Side-chain preferences of a minibinder against a Flavobacterium DUF6252 family protein

A tyrosine near the end of the target chain marked the binding site, a surface of strands and loops on a DUF6252 family protein from Flavobacterium. The structures and binding effects described here were all predicted by computation, and none was measured.

Target sequence, possibly a single domain: MKKFSVLLFLVLALSSCEEDIRFNNPSMQALKDNVFWRALNTTATVQADGSLLIEGQTRDEVFQLQTAETAIKRYVLGEGNASNVTYKIIATEGQFEYETGTNAASGQIVITEYDTAAKTVSGTFRCSVESASGSLLVGNTVVFREGVFYKIPIK

Starting binder, 86 residues: SELEKDPNTFLFVTEDENGEYSVRLMSSPNNEDYPKYKGKSGLTEKEAYEKAKEIAKKYKFRQQIIFENEETGEVTVYDREEFLKQ

In silico complex, binder last:
């Protein structure tokens, strides 16, 4: 059994790029308006000014977390803060964009792990994002709670 | 030890502004264990820790246990095995 299992694992690894490999699986997920939400693709980029951009995409959505720097700490969102969240939906009516609000603290992003050897970043988030017009399907405000990003590869 | 098959399973423990705790197993809706336990709320701190330990013993998930205070924004993160040593 173990010898056969090891051989089968080697064959699968040679013929399949990502299945059955014991690496950290990147993920970004939350409760979006109290419904489970998970990105299909995730990336992170350290920008020229030293800020960190963490992006998750679904078929119709682009979600972006931006922290002012890469340090392991809590980054407060909202008016007067350098860190923000943006959320874009492609709907039948067009594209609609949301971002962290201007009138009060809109939540936070917490970097809990920054692994320079593995080139990954992990942490938590919660936020309220607002649009002036919203979409007919989502409205003017979207709330993300209990958000995590885990082992996101840094380009 | 045995690894959980759902790499995206997290245990979230949150304290609201009234000091009441909730415990939720955050996983894909298609995870076999997710439909059996979605969460418990209205807990004291002691009850939340006891519940979190119960869940962490029962479900061998790979991901983290996350404690969040919704009022202050403070976050504490444990690995499952680290948490069980508490």
């Amino acid at each position: 059994m173990k010898k056969f299992s090891v051989l089968l694992f080697l064959v699968l690894a040679l013929s399949s790029c990502e299945e059955d490999i014991r690496f950290n699986n990147p993920s970004m997920q939350a409760l979006k308006d109290n419904v489970f939400w998970r990105a299909l693709n995730t990336t992170a980029t350290v920008q020229a000014d030293g800020s960190l951009l963490i992006e998750g995409q679904t078929r119709d959505e682009v979600f972006q977390l931006q922290t002012a720097e890469t340090a392991i700490k809590r980054y407060v969102l909202g008016e007067g803060n350098a860190s923000n969240v943006t959320y874009k939906i492609i709907a039948t009516e067009g594209q609609f964009e949301y971002e962290t609000g201007t009138n009060a603290a809109s939540g936070q992003i917490v970097i809990t792990e920054y692994d320079t050897a593995a080139k990954t970043v992990s942490g938590t988030f919660r936020c309220s994002v607002e649009s002036a017009s919203g979409s007919l399907l989502v409205g003017n405000t979207v709330v993300f709670r209990e958000g995590v990003f885990y082992k996101i590869p840094i380009k | 030890s045995e690894l959980e098959k759902d790499p995206n399973t997290f245990l979230f423990v949150t304290e609201d502004e009234n000091g009441e705790y909730s415990v939720r197993l955050m996983s894909s809706p298609n995870n076999e264990d997710y439909p059996k336990y979605k969460g418990k709320s209205g807990l004291t701190e002691k009850e939340a820790y006891e519940k979190a330990k119960e869940i962490a013993k029962k479900y061998k998930f790979r991901q983290q246990i996350i404690f969040e205070n919704e009022e202050t924004g403070e976050v504490t993160v444990y690995d499952r095995e680290e948490f069980l040593k508490q």

That tyrosine was the target's Tyr150. Each step made substitutions in the binder and compared the result with the incumbent, the best design so far.

The first step, Phe12→Leu/Gln64→Met, altered a ring lying against the target's Glu146 and Val148 and an amide resting on its Tyr150. Predicted binding was far weaker, and no reliable pose emerged. Leucine may have covered the ring's patch poorly, although either substitution could have been responsible.

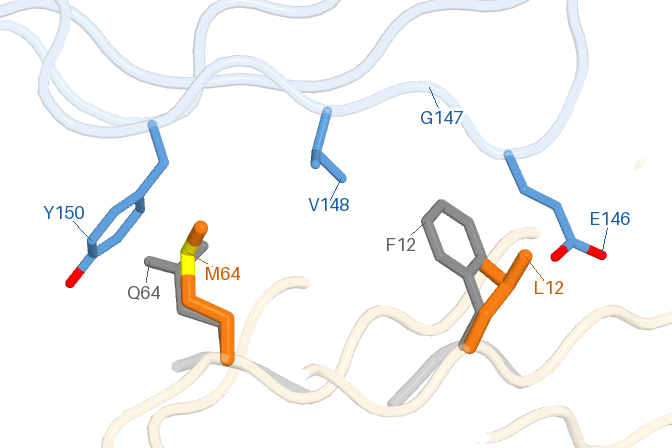
Phe12→Leu/Gln64→Met overlaid on the incumbent's pose near target Glu146, Val148 and Tyr150, with old side chains gray, new ones orange and target residues blue. The close-ups each come from a single predicted structure, whose polar contacts are dashed; the text goes by what most predictions agree on, which may be fewer bonds.

In Ser27→Leu/Glu68→Lys, the binder's serine had grazed target Phe36 and Arg38, while its glutamate had formed a salt bridge with target Arg126. The pair was predicted to destabilize the complex greatly. The variant could not be placed with confidence, but repulsion between lysine and arginine was a plausible contributor.

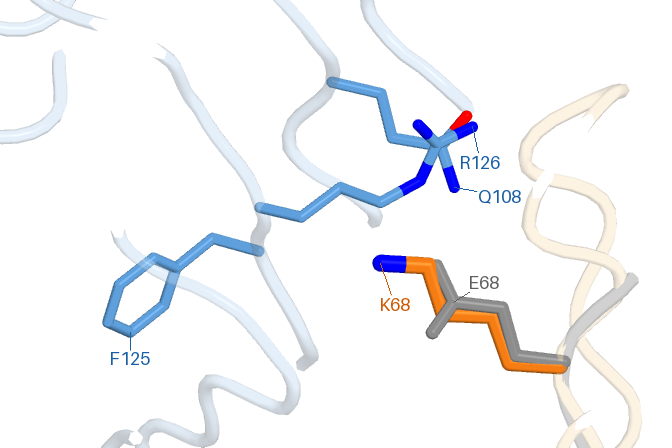
Glu68→Lys overlaid on the incumbent's pose near target Gln108 and Arg126.

Arg62→Leu/Gln63→Pro replaced an arginine that brushed target Phe23 and a glutamine that lay against target Tyr150 and hydrogen-bonded to it. Predicted binding was stronger, and the variant became the incumbent. Leu62 made no lasting contact, Pro63 still packed against the tyrosine, and binder Met26 reached target Glu146. Proline may have stiffened the loop enough to offset the lost hydrogen bond.

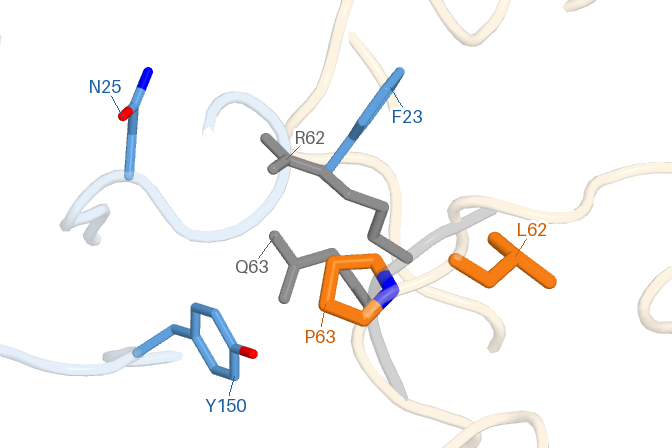
Arg62→Leu/Gln63→Pro beside target Phe23, Asn25 and Tyr150.

Glu4→Gln/Val75→Phe combined a position with no stable contact and a strand valine seated on target Val110. The predicted complex was severely destabilized. Gln4 stayed clear, while Phe75 met target Gln108 and Thr124 instead of Val110, suggesting that the ring was too large for the valine's place.

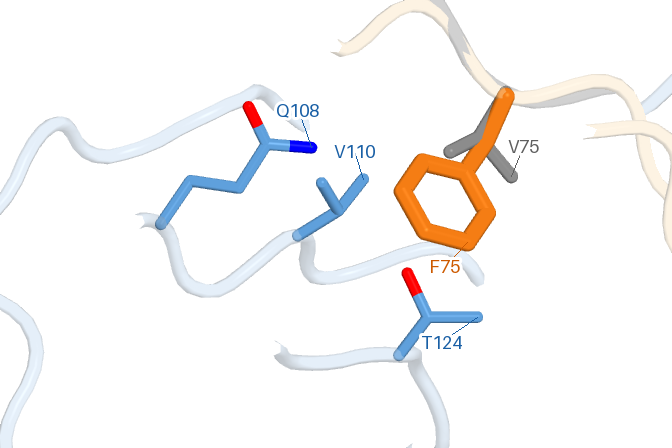
Val75→Phe, with the old binder overlaid on the new pose, near target Gln108, Val110 and Thr124.

Before Pro29→Met/Glu70→Tyr, the binder's proline rested on target Phe36 and the glutamate's backbone hydrogen-bonded to target Arg126. Predicted binding was essentially unchanged, so the incumbent stood. Met29 lost contact, Tyr70 only skimmed target Arg126 and Glu146, and binder Phe61 met target Arg22. The original contacts were apparently dispensable or compensated.

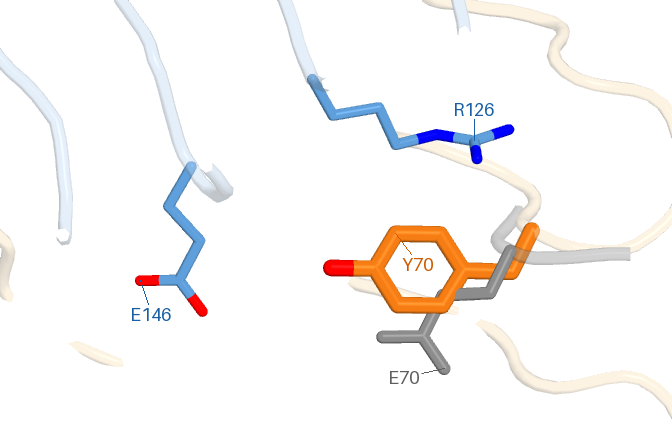
Glu70→Tyr beside target Arg126 and Glu146.

Phe12→Tyr/Glu68→Tyr revisited the ring on target Glu146 and Val148 and the acid paired with target Arg126. Much weaker binding was predicted, with no dependable pose. An added hydroxyl at position 12 or a bulky ring at 68 may have been hard to accommodate.

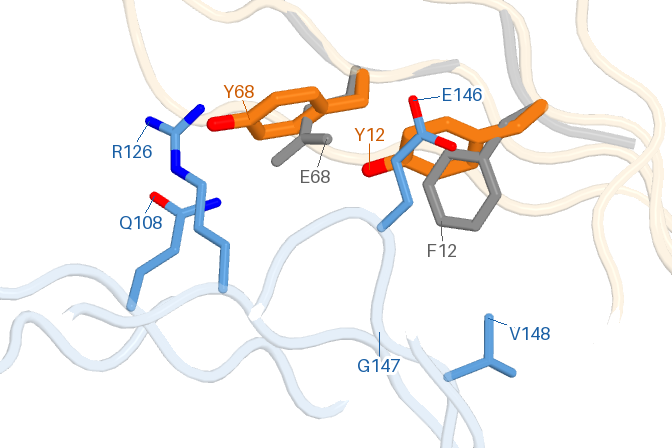
Phe12→Tyr/Glu68→Tyr overlaid on the incumbent's pose near target Arg126, Glu146 and Val148.

Leu3→Trp/Phe61→Val changed a leucine without persistent contacts and a ring lying on target Phe23. The predicted stability of the complex held level, and the incumbent remained. Neither new residue engaged the target, and binder Asn8 lost its backbone hydrogen bond to target Gln29. The ring at 61 evidently contributed little.

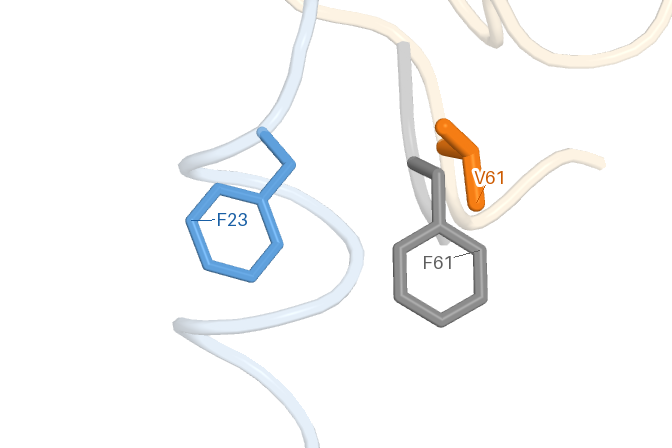
Phe61→Val beside target Phe23.

Arg24→Asn/Gln64→Phe removed the amide on target Tyr150 and an arginine that formed a salt bridge with target Glu146, close to the like charge of target Arg145. The pair was predicted to destabilize the complex. Binder Asn24 hydrogen-bonded to Glu146, Phe64 still lay against Tyr150, and binder Glu68 gained a hydrogen bond to target Gln108. A neutral partner may have suited Glu146 less well, though the cost could also have arisen at position 64.

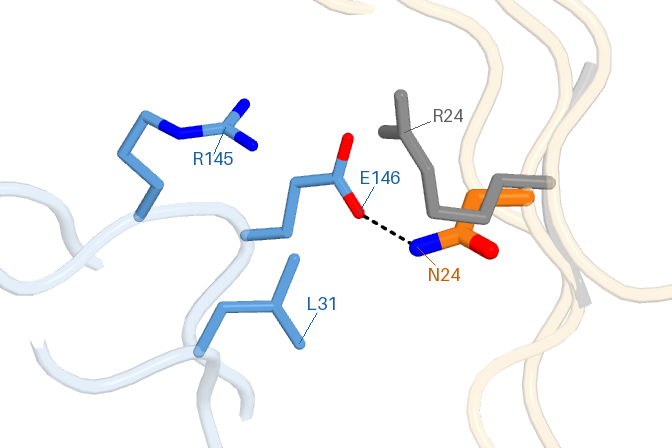
Arg24→Asn beside target Leu31, Arg145 and Glu146.

Val75→Thr/Val77→His altered strand valines resting on target Val110 and Thr112, respectively. Predicted binding weakened. Thr75 touched target Val110 and Thr124, and His77 packed against Thr112 and hydrogen-bonded to it. Elsewhere, binder Ile66 reached target Val148, while binder Met26 left target Glu146. Burying polar groups may have cost more than the new contacts returned.

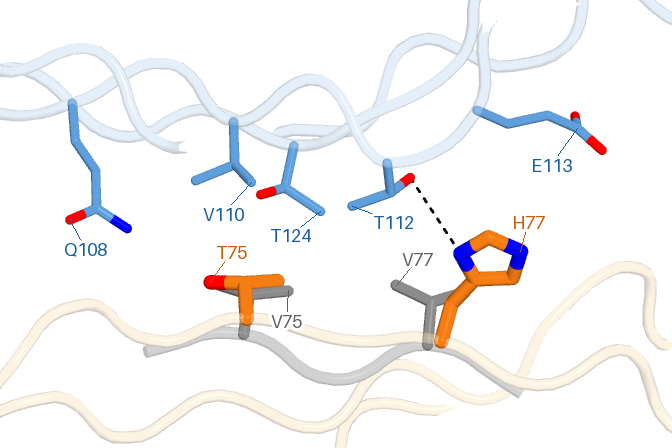
Val75→Thr/Val77→His beside target Val110, Thr112 and Thr124.

Met26→Pro/Phe61→Asn replaced the ring on target Phe23 and a methionine that touched target Ala30, Leu31, Phe36 and Glu146, with its backbone hydrogen-bonded to target Gln29. The substitutions were predicted to stabilize the complex, and both were carried forward. Binder Pro26 made no sustained contact, and Asn61 merely grazed Phe23. However, binder Asp6 and Asn8 gained hydrogen bonds to target Asn24, and binder Pro7 met target Arg38. The benefit may have been indirect, through better seating of the N-terminal loop.

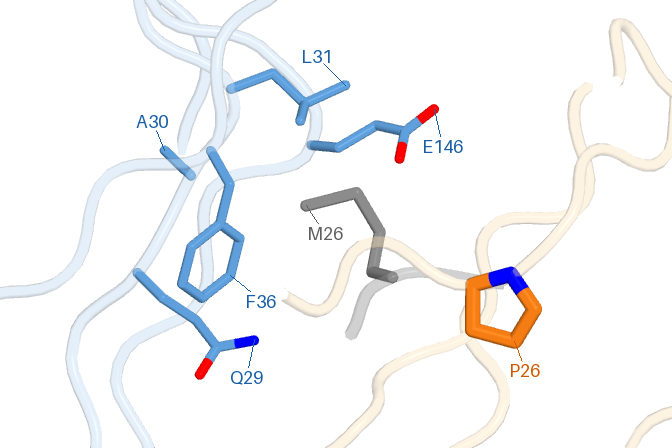
Met26→Pro beside target Gln29, Leu31, Phe36 and Glu146.

In Leu3→Pro/Phe10→Ile, the leucine had brushed target Arg38 and Leu40, and the ring had spanned target Ser27, Gln29, Val148 and Tyr150. Binding was predicted to be weaker. Pro3 lost contact, and Ile10 retained only Val148 and Tyr150. The pose shifted, creating contacts elsewhere but undoing the recent gains of binder residues 6 to 8. Isoleucine probably lacked the breadth to bridge the site.

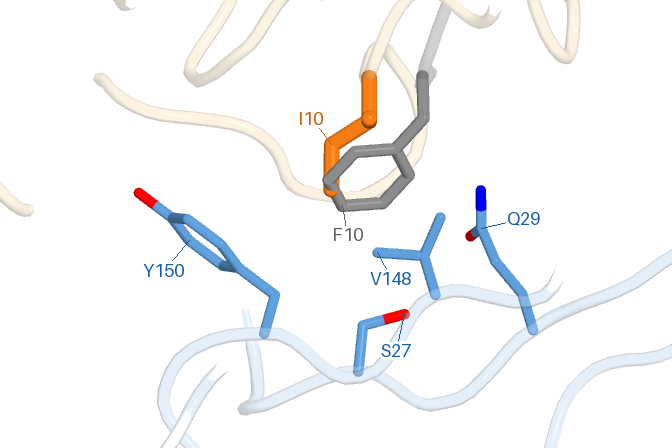
Phe10→Ile beside target Ser27, Gln29, Val148 and Tyr150.

Glu68→Gln/Glu81→Lys changed the acid bonded to target Arg126 and Gln108, together with a helix residue outside the interface. Predicted binding scarcely moved, and neither substitution was kept. Gln68 only brushed target Arg126 and Glu146, Lys81 stayed clear, and binder Thr72 lost its backbone hydrogen bond to target Arg74. The salt bridge thus seemed inessential, so its loss alone was unlikely to explain the earlier results at position 68.

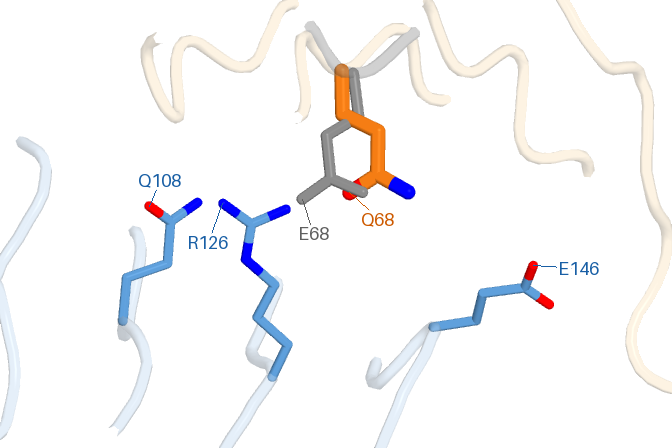
Glu68→Gln beside target Gln108, Arg126 and Glu146.

Phe10→Met/Glu81→Asp again paired that helix position with an interface residue, the ring across target Ser27, Gln29, Val148 and Tyr150. The modelled complex was destabilized. Asp81 made no contact, and Met10 kept only Val148 and Tyr150 as the pose moved and the hydrogen bonds to target Asn24 disappeared. The resemblance to isoleucine suggested that hydrophobicity could not replace a broad, flat ring.

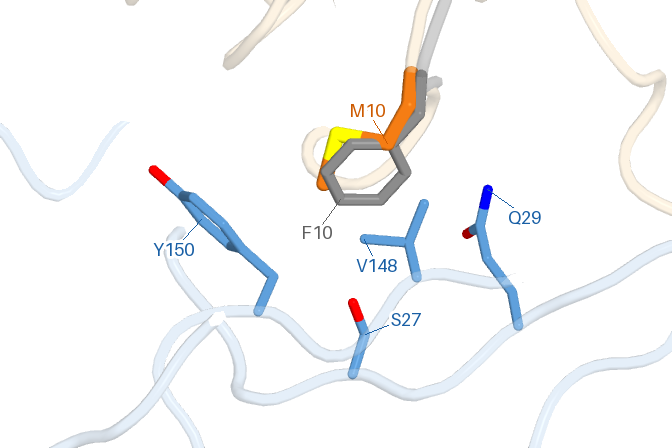
Phe10→Met beside target Ser27, Gln29, Val148 and Tyr150.

Asn8→Met/Pro63→Leu replaced an asparagine hydrogen-bonded to target Asn24, Ser27 and Gln29 and a proline lying on target Phe23 and Tyr150. No appreciable change in binding was predicted, and the incumbent was retained. Leu63 still packed against Tyr150, but Met8 barely reached target Arg38, and binder Asp6 and Thr72 lost their backbone hydrogen bonds. The contacts did not explain this tolerance.

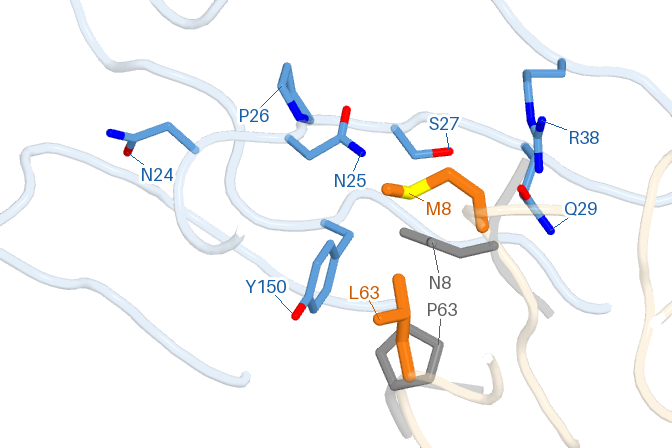
Asn8→Met/Pro63→Leu beside target Asn24, Ser27, Gln29, Arg38 and Tyr150.

Phe10→Asp/Pro29→Ala exchanged the ring spanning target Ser27, Gln29, Val148 and Tyr150 and the proline on target Phe36. Predicted binding fell sharply. Neither new residue held a contact, the pose shifted, and binder residues 6 to 8 lost contacts with target Asn24 and Arg38. Since position 29 had tolerated methionine, the likelier cause was a short, charged side chain facing a largely nonpolar patch.

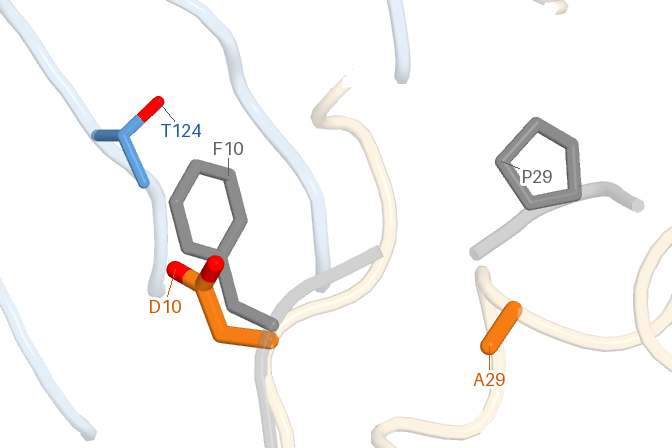
Phe10→Asp/Pro29→Ala, with the old binder overlaid on the new pose, and target Thr124.

Pro7→Met/Leu62→Gln altered a proline against target Phe36 and Arg38 and a leucine skimming target Phe23. The predicted effect on stability was negligible, and the incumbent stayed. Both replacements preserved those contacts, and binder Asn8 added a hydrogen bond to target Asn25. These loop positions appeared permissive.

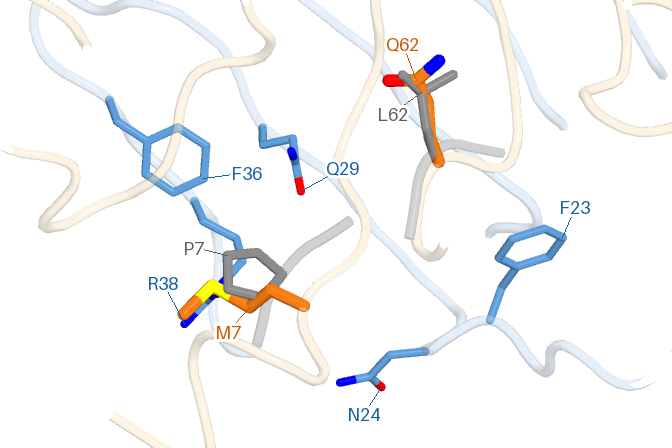
Pro7→Met/Leu62→Gln beside target Phe23, Phe36 and Arg38.

The best design overall carried Met26→Pro/Phe61→Asn/Arg62→Leu/Gln63→Pro. Its interface was modelled with confidence, and its predicted binding was far stronger than at the start.

Final binder: SELEKDPNTFLFVTEDENGEYSVRLPSSPNNEDYPKYKGKSGLTEKEAYEKAKEIAKKYKNLPQIIFENEETGEVTVYDREEFLKQ

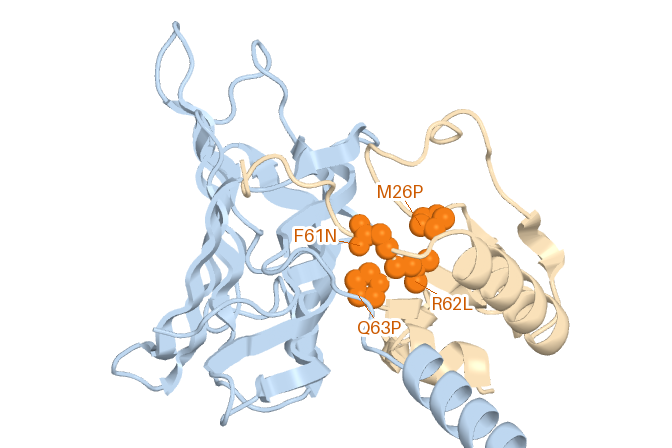
The final complex, with the target pale blue, the binder pale orange and side chains differing from the start shown as orange spheres.

Because substitutions came in pairs, preferences at single positions remained inferences. The predictions most clearly favored phenylalanine at binder position 10, across target Ser27, Gln29, Val148 and Tyr150. They also supported keeping binder Phe12 on target Glu146 and Val148, small nonpolar residues at 75 and 77 against target Val110 and Thr112, and, less certainly, Arg24 opposite target Glu146 and Gln64 on target Tyr150. Binder position 68, facing target Arg126, accepted glutamate or glutamine. Proline at binder positions 26 and 63 accompanied the predicted gains, although leucine also served at 63. The changes to avoid, on these predictions, were aliphatic or acidic replacements at 10, leucine or tyrosine at 12, bulky or polar groups at 75, and lysine or tyrosine at 68.